Biochemist: Which surface does this nanobody cover on its target, the ASCH domain-containing protein from Erysipelothrix?

The target sequence is: MKQTIDAFWDNFLKETKLENVQLHDAWAFGDSASLADDLASLTVKGIKTATASAYIEYVLDHEALPQVSDHALDIILDGQGQPVAVIRVTKVYVVPFLDVTPEHAYKEGEADRSLDSWRKIHHQYWQRTFEARGLAIEIDQIDVVCEEFEVVWHPQET

The starting nanobody is: QVQLVESGGGLVQAGGSLRLSCAASGLTGDRPTIAWFRRAPGKEREFVAAINLSSDSTYYADSVKGRFTISRDHAKNTVSLQMNSLRPEDTAVYYCAAFVVTDSDSPSTLTSKLYWGQGTRVTVSA

The two are predicted to dock like this:
Amino acid sequence: MKQTIDAFWDNFLKETKLENVQLHDAWAFGDSASLADDLASLTVKGIKTATASAYIEYVLDHEALPQVSDHALDIILDGQGQPVAVIRVTKVYVVPFLDVTPEHAYKEGEADRSLDSWRKIHHQYWQRTFEARGLAIEIDQIDVVCEEFEVVWHPQET
Amino acid sequence: QVQLVESGGGLVQAGGSLRLSCAASGLTGDRPTIAWFRRAPGKEREFVAAINLSSDSTYYADSVKGRFTISRDHAKNTVSLQMNSLRPEDTAVYYCAAFVVTDSDSPSTLTSKLYWGQGTRVTVSA
Repeated sequence: MKQTIDAFWDNFLKETKLENVQLHDAWAFGDSASLADDLASLTVKGIKTATASAYIEYVLDHEALPQVSDHALDIILDGQGQPVAVIRVTKVYVVPFLDVTPEHAYKEGEADRSLDSWRKIHHQYWQRTFEARGLAIEIDQIDVVCEEFEVVWHPQET
Repeated sequence: QVQLVESGGGLVQAGGSLRLSCAASGLTGDRPTIAWFRRAPGKEREFVAAINLSSDSTYYADSVKGRFTISRDHAKNTVSLQMNSLRPEDTAVYYCAAFVVTDSDSPSTLTSKLYWGQGTRVTVSA
């Protein structure tokens, strides 16, 4: 079922009757449609409750870091740009790649949810995305922006 | 008030070296990152190198890796860009920038802002 972001947001407001909330941003996980679909599915299922991004990309793109807010909520998009969930960011912090914890890795919900899998997956991911951006960096030496979030709402399947 | 002042630009022959400095004052955030960007005539500003002042993590564009080194002097609150093996395509105005992150009410609220210096010209002659 296709839906605009605004229509999805309106349905969210109607079904939850939440007041004093605003749509902050809508975005997809990862760097491909397939990855975005997979990670959005994990999010809707409540398995994925955290994500990580490379700190330097906020500098390069002139973007603000994610912020915790009770009122400004985000919409997660799938690989086709379709809205699938409303989330609230609950925690944001910055650590070196090698200091990411097993707890964070578990919350990201990927593969066996271990730190070792998280490191392998994210090392490969950032190696790919930094190469695409023309960056020369040892992935083990980057700073990581870790976000935790909760699903506020998603449509119920019939 | 954050102020960034670049120095060290000039004219140099290909294969030569220059050292740029960025004097930063008024940095009040927790995890400032100092970056160098450059703008060649007729082109958009492009990233060159960065250093995170809390972790000492460094980042380089592929085009400068192995030739340029970014470093900091904790005592002087300055960041330097050592540029070796310079090429004519390195000719640009080099800008220092500061990405400042403030953690106002841990753990939950981070704010960020990017500040720019005025630039210093580097010309590399063939």

Structural biologist: It covers the target's helix from Y55 to L60, the following loop through Q67, strand residues such as V92, V94 and D143, and a loop from G134 to I142. Numbering is sequential along each chain, with no antibody scheme. However plausible, all structures and binding effects here are computed, not measured.

Biochemist: Is the nanobody's A35W mutant a stronger binder than the starting design?

Structural biologist: No, it is predicted to be far weaker. A35, in CDR1, only grazes target V59, and with tryptophan there is no reliable model of the complex. The large ring probably lacks room against the helix.

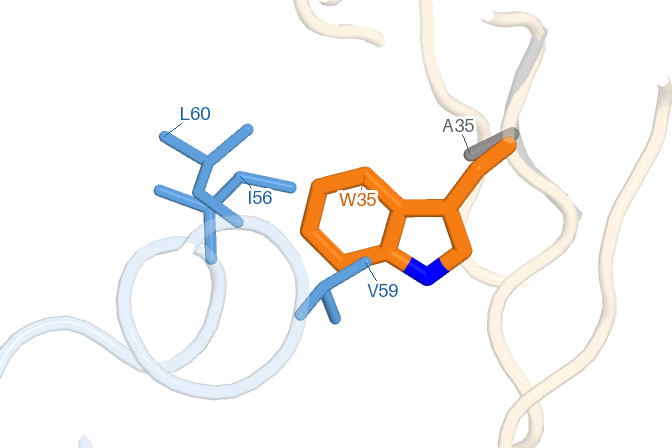
A35W is overlaid on the earlier pose, with the old side chain gray, the new one orange, and target I56, V59 and L60 blue. These views use one predicted model apiece and draw its polar contacts as dashes; some don't hold up in repeat predictions, and the text doesn't count them.

Biochemist: Would S108I compromise the binder's hold?

Structural biologist: Unlikely; the predicted hold stays about the same. Serine and isoleucine at this CDR3 position both just brush target V68. Binder S112 loses its hydrogen bond to the backbone of target L65, at no apparent cost. We keep S108.

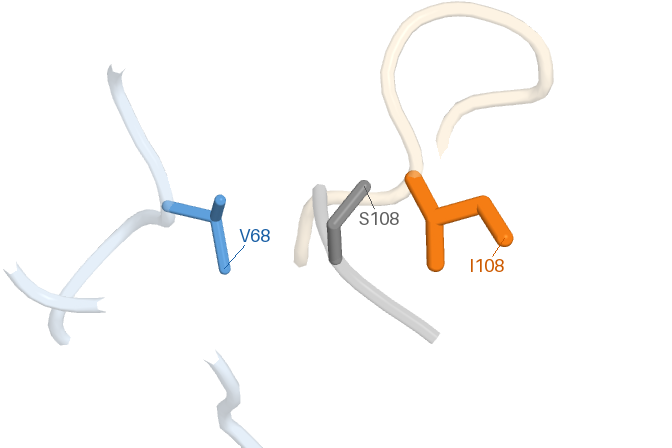
S108I is shown beside target V68.

Biochemist: I need a binder at least as good as the starting design. Does A35K clear that bar?

Structural biologist: No, it falls far short in the predictions. Alanine's light touch on target V59 gives way to an uncertain placement of the whole binder. Since both lysine and tryptophan fare badly, I infer that size is the shared problem.

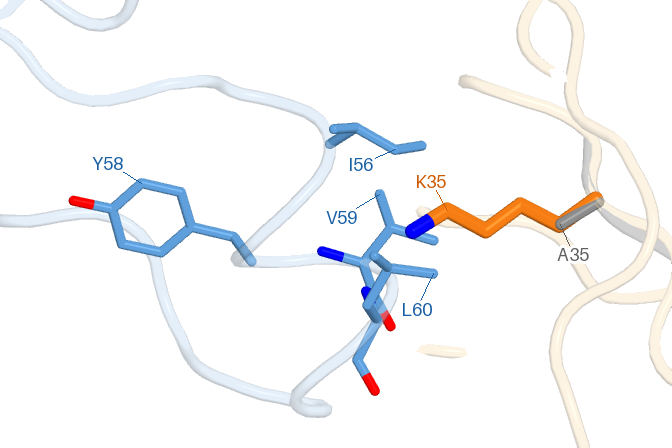
A35K is overlaid on the earlier pose near target I56, Y58, V59 and L60.

Biochemist: What's the binding verdict on S55V?

Structural biologist: Unfavorable: much weaker predicted binding. S55, in CDR2, hydrogen-bonds to target D143, while the mutant has no dependable bound arrangement. Valine lacks the hydroxyl and would put a nonpolar group beside a carboxylate, which may explain the loss.

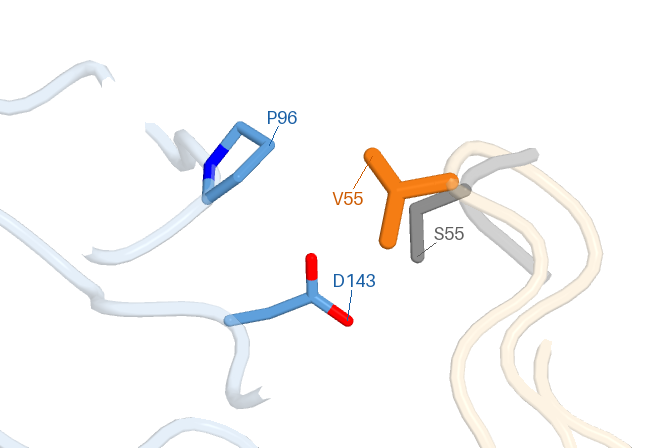
S55V is overlaid on the earlier pose near target P96 and D143.

Biochemist: If the starting design acquires S57D, which way would binding move?

Structural biologist: Sharply downward, according to the prediction. S57, also in CDR2, hydrogen-bonds to the backbone of target Q141. The mutant's contacts are uncertain, but a charged aspartate side chain cannot donate a hydrogen bond and may repel nearby target D143.

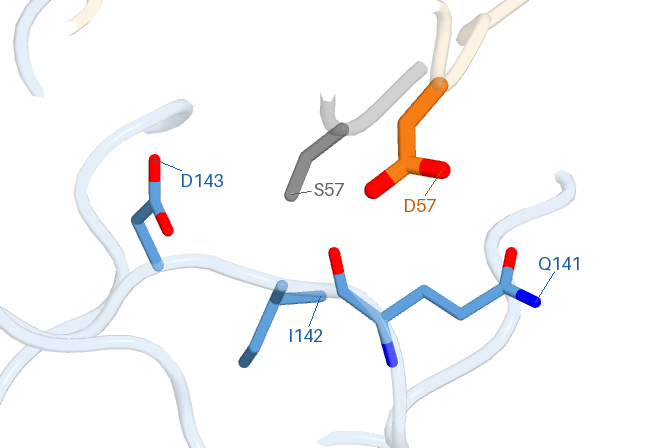
S57D is shown with target Q141, I142 and D143.

Biochemist: Does the T58Y mutant bind more tightly than the starting design?

Structural biologist: No, it is expected to bind less tightly. T58, in CDR2, skims target I137, whereas tyrosine finds no lasting partner. Binder R31 gains a hydrogen bond to the backbone of target V94, so the contacts don't readily explain the decline.

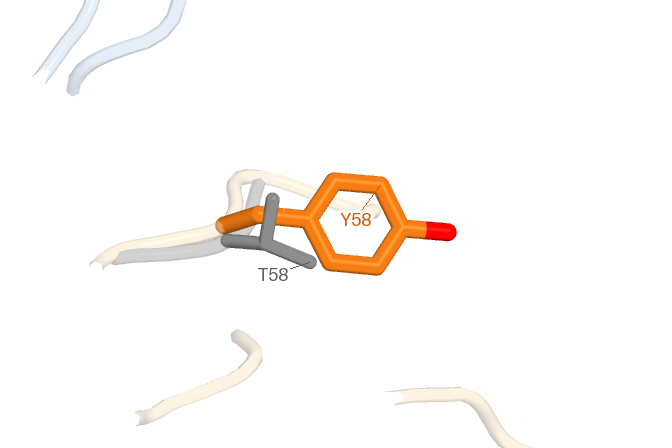
T58Y is shown with no target residue close enough to draw.

Biochemist: Is the Y59R mutant a stronger binder?

Structural biologist: No, it is computed to be far weaker. The binder's Y59, in CDR2, rests against target I56, I137 and I142 and hydrogen-bonds to both the backbone and side chain of D143. Arginine yields no trustworthy complex. Its charged, flexible side chain probably cannot replace a ring that fits among isoleucines.

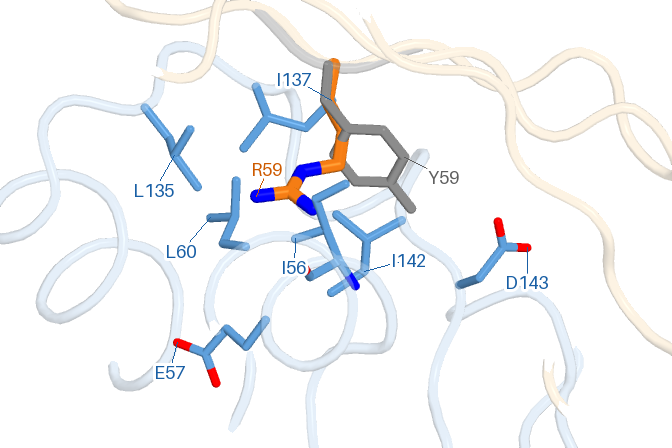
Y59R is overlaid on the earlier pose among target residues including I56, I137, I142 and D143.

Biochemist: Would S112M loosen the hold on the target?

Structural biologist: Yes, the predicted loss is large. S112, in CDR3, hydrogen-bonds to the backbone of target L65, and the mutant cannot be placed with confidence. S108I loses that same bond harmlessly, so the trouble may lie in accommodating methionine. The starting design remains the best so far.

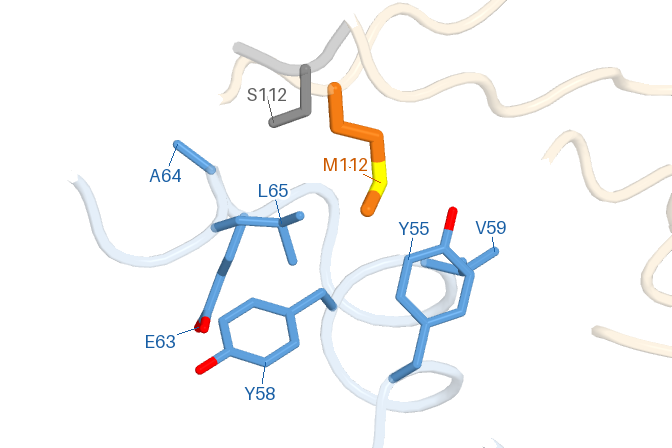
S112M is shown with target residues including E63, A64 and L65.

Biochemist: Does L114M at least match that design?

Structural biologist: Yes, and it is predicted to surpass it, so we carry M114 forward. Leucine at this CDR3 position lies against target H62, while methionine lightly touches both V59 and H62. Its flexibility may ease the fit, though such faint contacts don't establish why it helps.

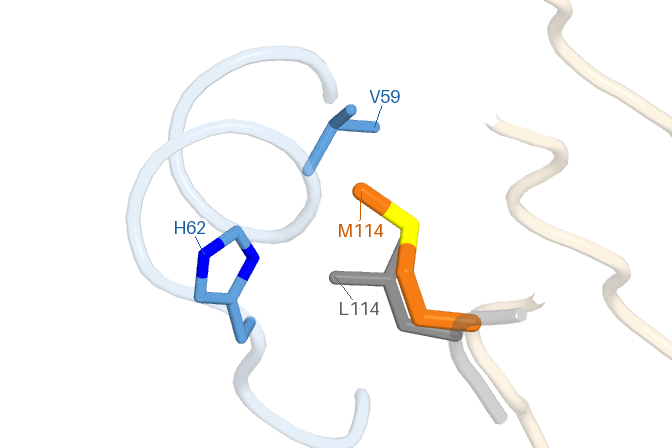
L114M is shown beside target V59 and H62.

Biochemist: With M114 in place, what's the verdict on F99M?

Structural biologist: Unfavorable: weaker predicted binding. F99, in CDR3, nestles against target Y55, Y58, V59 and L65, and methionine keeps all but L65. Hydrogen bonds also disappear from binder T33 to target Y55, and from binder S55 and Y59 to the target's D143 side chain. The rigid ring may help seat the wider interface, and F99 stays.

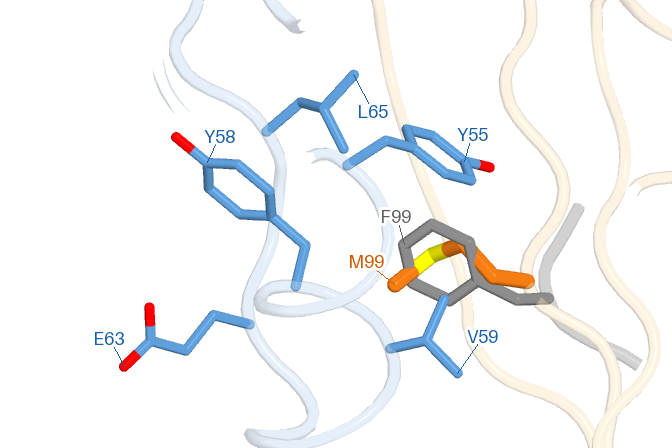
F99M is shown with target Y55, Y58, V59, E63 and L65.

Biochemist: Suppose the best design so far acquires F99Y. Where does binding go?

Structural biologist: Upward, by prediction. Tyrosine preserves the ring's contacts with target Y55, Y58, V59 and L65 and adds hydrogen bonds to the backbone of E63 and L65. Its hydroxyl seems to suit the polar edge of this hydrophobic patch. We keep Y99 alongside M114.

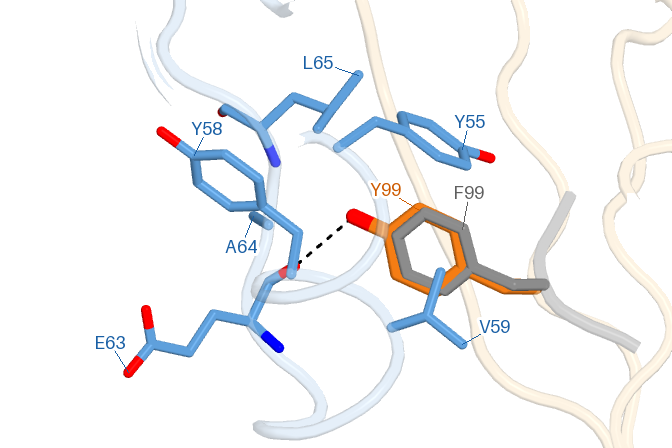
F99Y is shown with target Y55, Y58, V59, E63, A64 and L65.

Biochemist: Does adding S112W make that design bind more tightly?

Structural biologist: No, less tightly in the model. In this design, S112 only brushes target E63, A64 and L65. Tryptophan presses against H62, E63 and A64, and binder R31 gains contacts with target Y55 and V94. However, packing is lost between binder T33 and target Y55, and between binder Y99 and target L65. As with methionine, a larger side chain may disturb the fit, so serine stays.

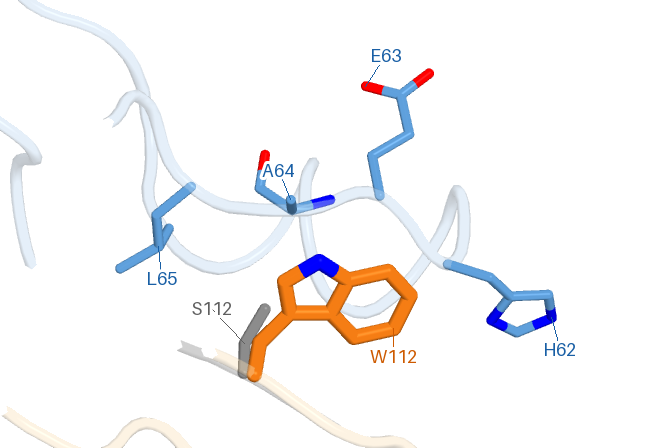
S112W is shown with target H62, E63, A64 and L65.

Biochemist: Is the S54N mutant stronger than the best design so far?

Structural biologist: No, predicted binding is about equivalent. Neither residue at this CDR2 position makes persistent contact with the target, which probably explains the indifference. We keep S54.

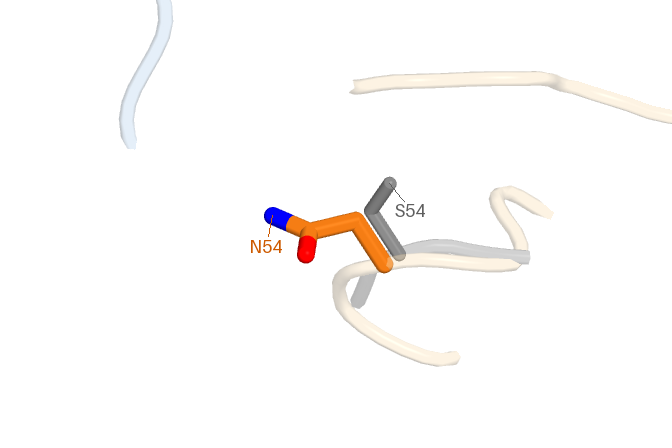
S54N is shown with no target residue within drawing distance.

Biochemist: Would L110Q compromise the hold?

Structural biologist: Unlikely; it is expected to stay much the same. L110, in CDR3, sits against target V92 and hydrogen-bonds through its backbone to Q67. Glutamine merely grazes target L65 and Q67, and binder Y99 loses its packing against L65. The contacts don't explain why these losses cost so little. With no gain, L110 stays.

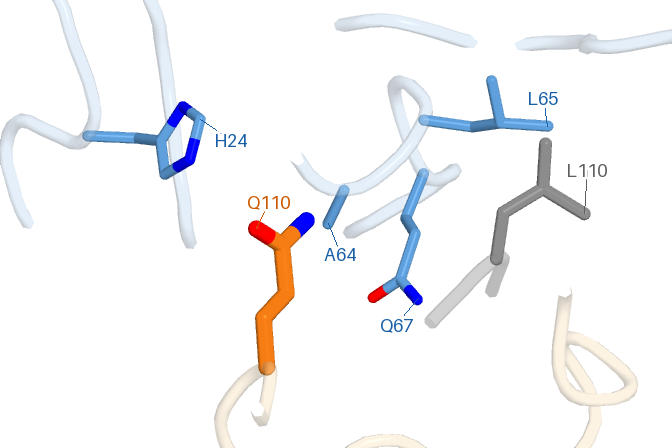
L110Q is shown near target H24, A64, L65 and Q67, with the old binder overlaid on the new pose.

Biochemist: Does S57N clear the bar set by the best design so far?

Structural biologist: Yes, and its predicted binding is stronger. Asparagine retains serine's hydrogen bond to the backbone of target Q141, adds others to the I142 backbone and to D143, and lies against Q141 and D143. Binder N52 also gains packing against target D143, as does binder M114 against target V59. Unlike the similarly sized aspartate, the neutral amide can donate hydrogen bonds, which plausibly suits this acidic site. We carry N57 forward.

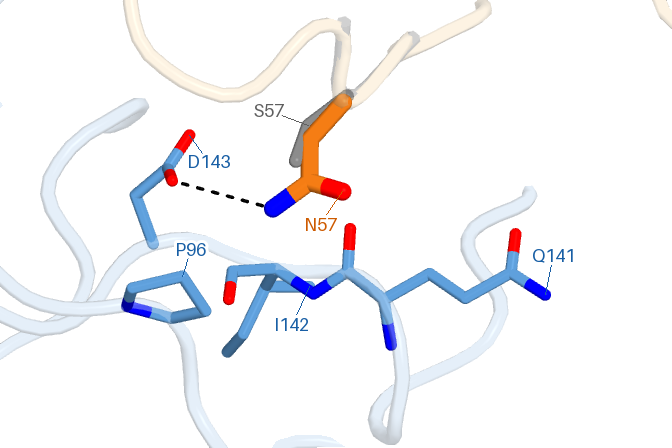
S57N is shown with target P96, Q141, I142 and D143.

Biochemist: What's the binding verdict on adding T109G?

Structural biologist: Indifferent: no real predicted change. T109, in CDR3, has a glancing contact with target Q67 that glycine lacks. Binder S108 gains a hydrogen bond between its backbone and that of target V68, while binder M114 loses its packing against target V59. These shifts may offset each other, and the replacement is not kept.

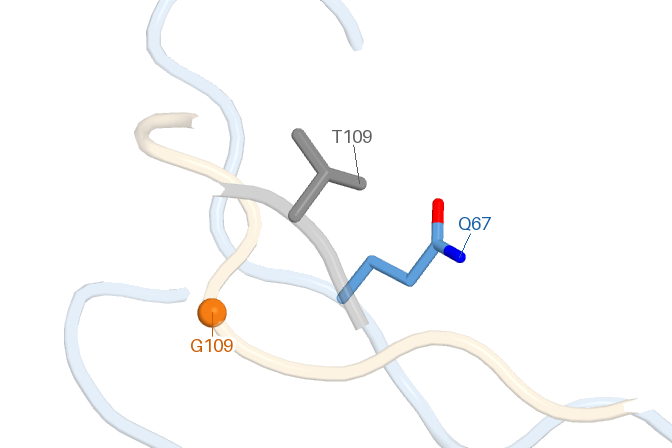
T109G is shown beside target Q67.

Biochemist: Which design is best overall?

Structural biologist: The one combining S57N, F99Y and L114M. It is predicted to bind far better than the start, and its interface is modelled with confidence.

Its sequence is: QVQLVESGGGLVQAGGSLRLSCAASGLTGDRPTIAWFRRAPGKEREFVAAINLSSDNTYYADSVKGRFTISRDHAKNTVSLQMNSLRPEDTAVYYCAAYVVTDSDSPSTLTSKMYWGQGTRVTVSA

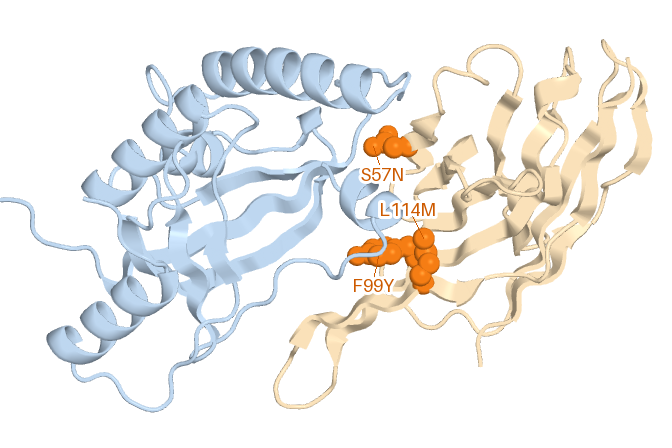
The whole final complex shows the target in pale blue and the binder in pale orange, with the side chains from S57N, F99Y and L114M as orange spheres.

Biochemist: So what does this target want from a binder?

Structural biologist: The predictions favor tyrosines that both pack and hydrogen-bond. Binder Y59 sits among target I56, I137 and I142 while bonding to D143. Binder Y99 covers target Y55, Y58 and V59 and, in the final design, bonds to the E63 backbone. Around target D143, they favor neutral hydrogen-bond donors, supplied by binder N52, S55 and N57. Near target V59 and H62, they prefer methionine to leucine at binder position 114.

They also favor keeping binder A35 and S112 small and retaining T58, while the replacements tried at 54, 108, 109 and 110 make little difference. They argue against valine at 55, a negative charge at 57, and giving up the aromatic ring at 59 or 99.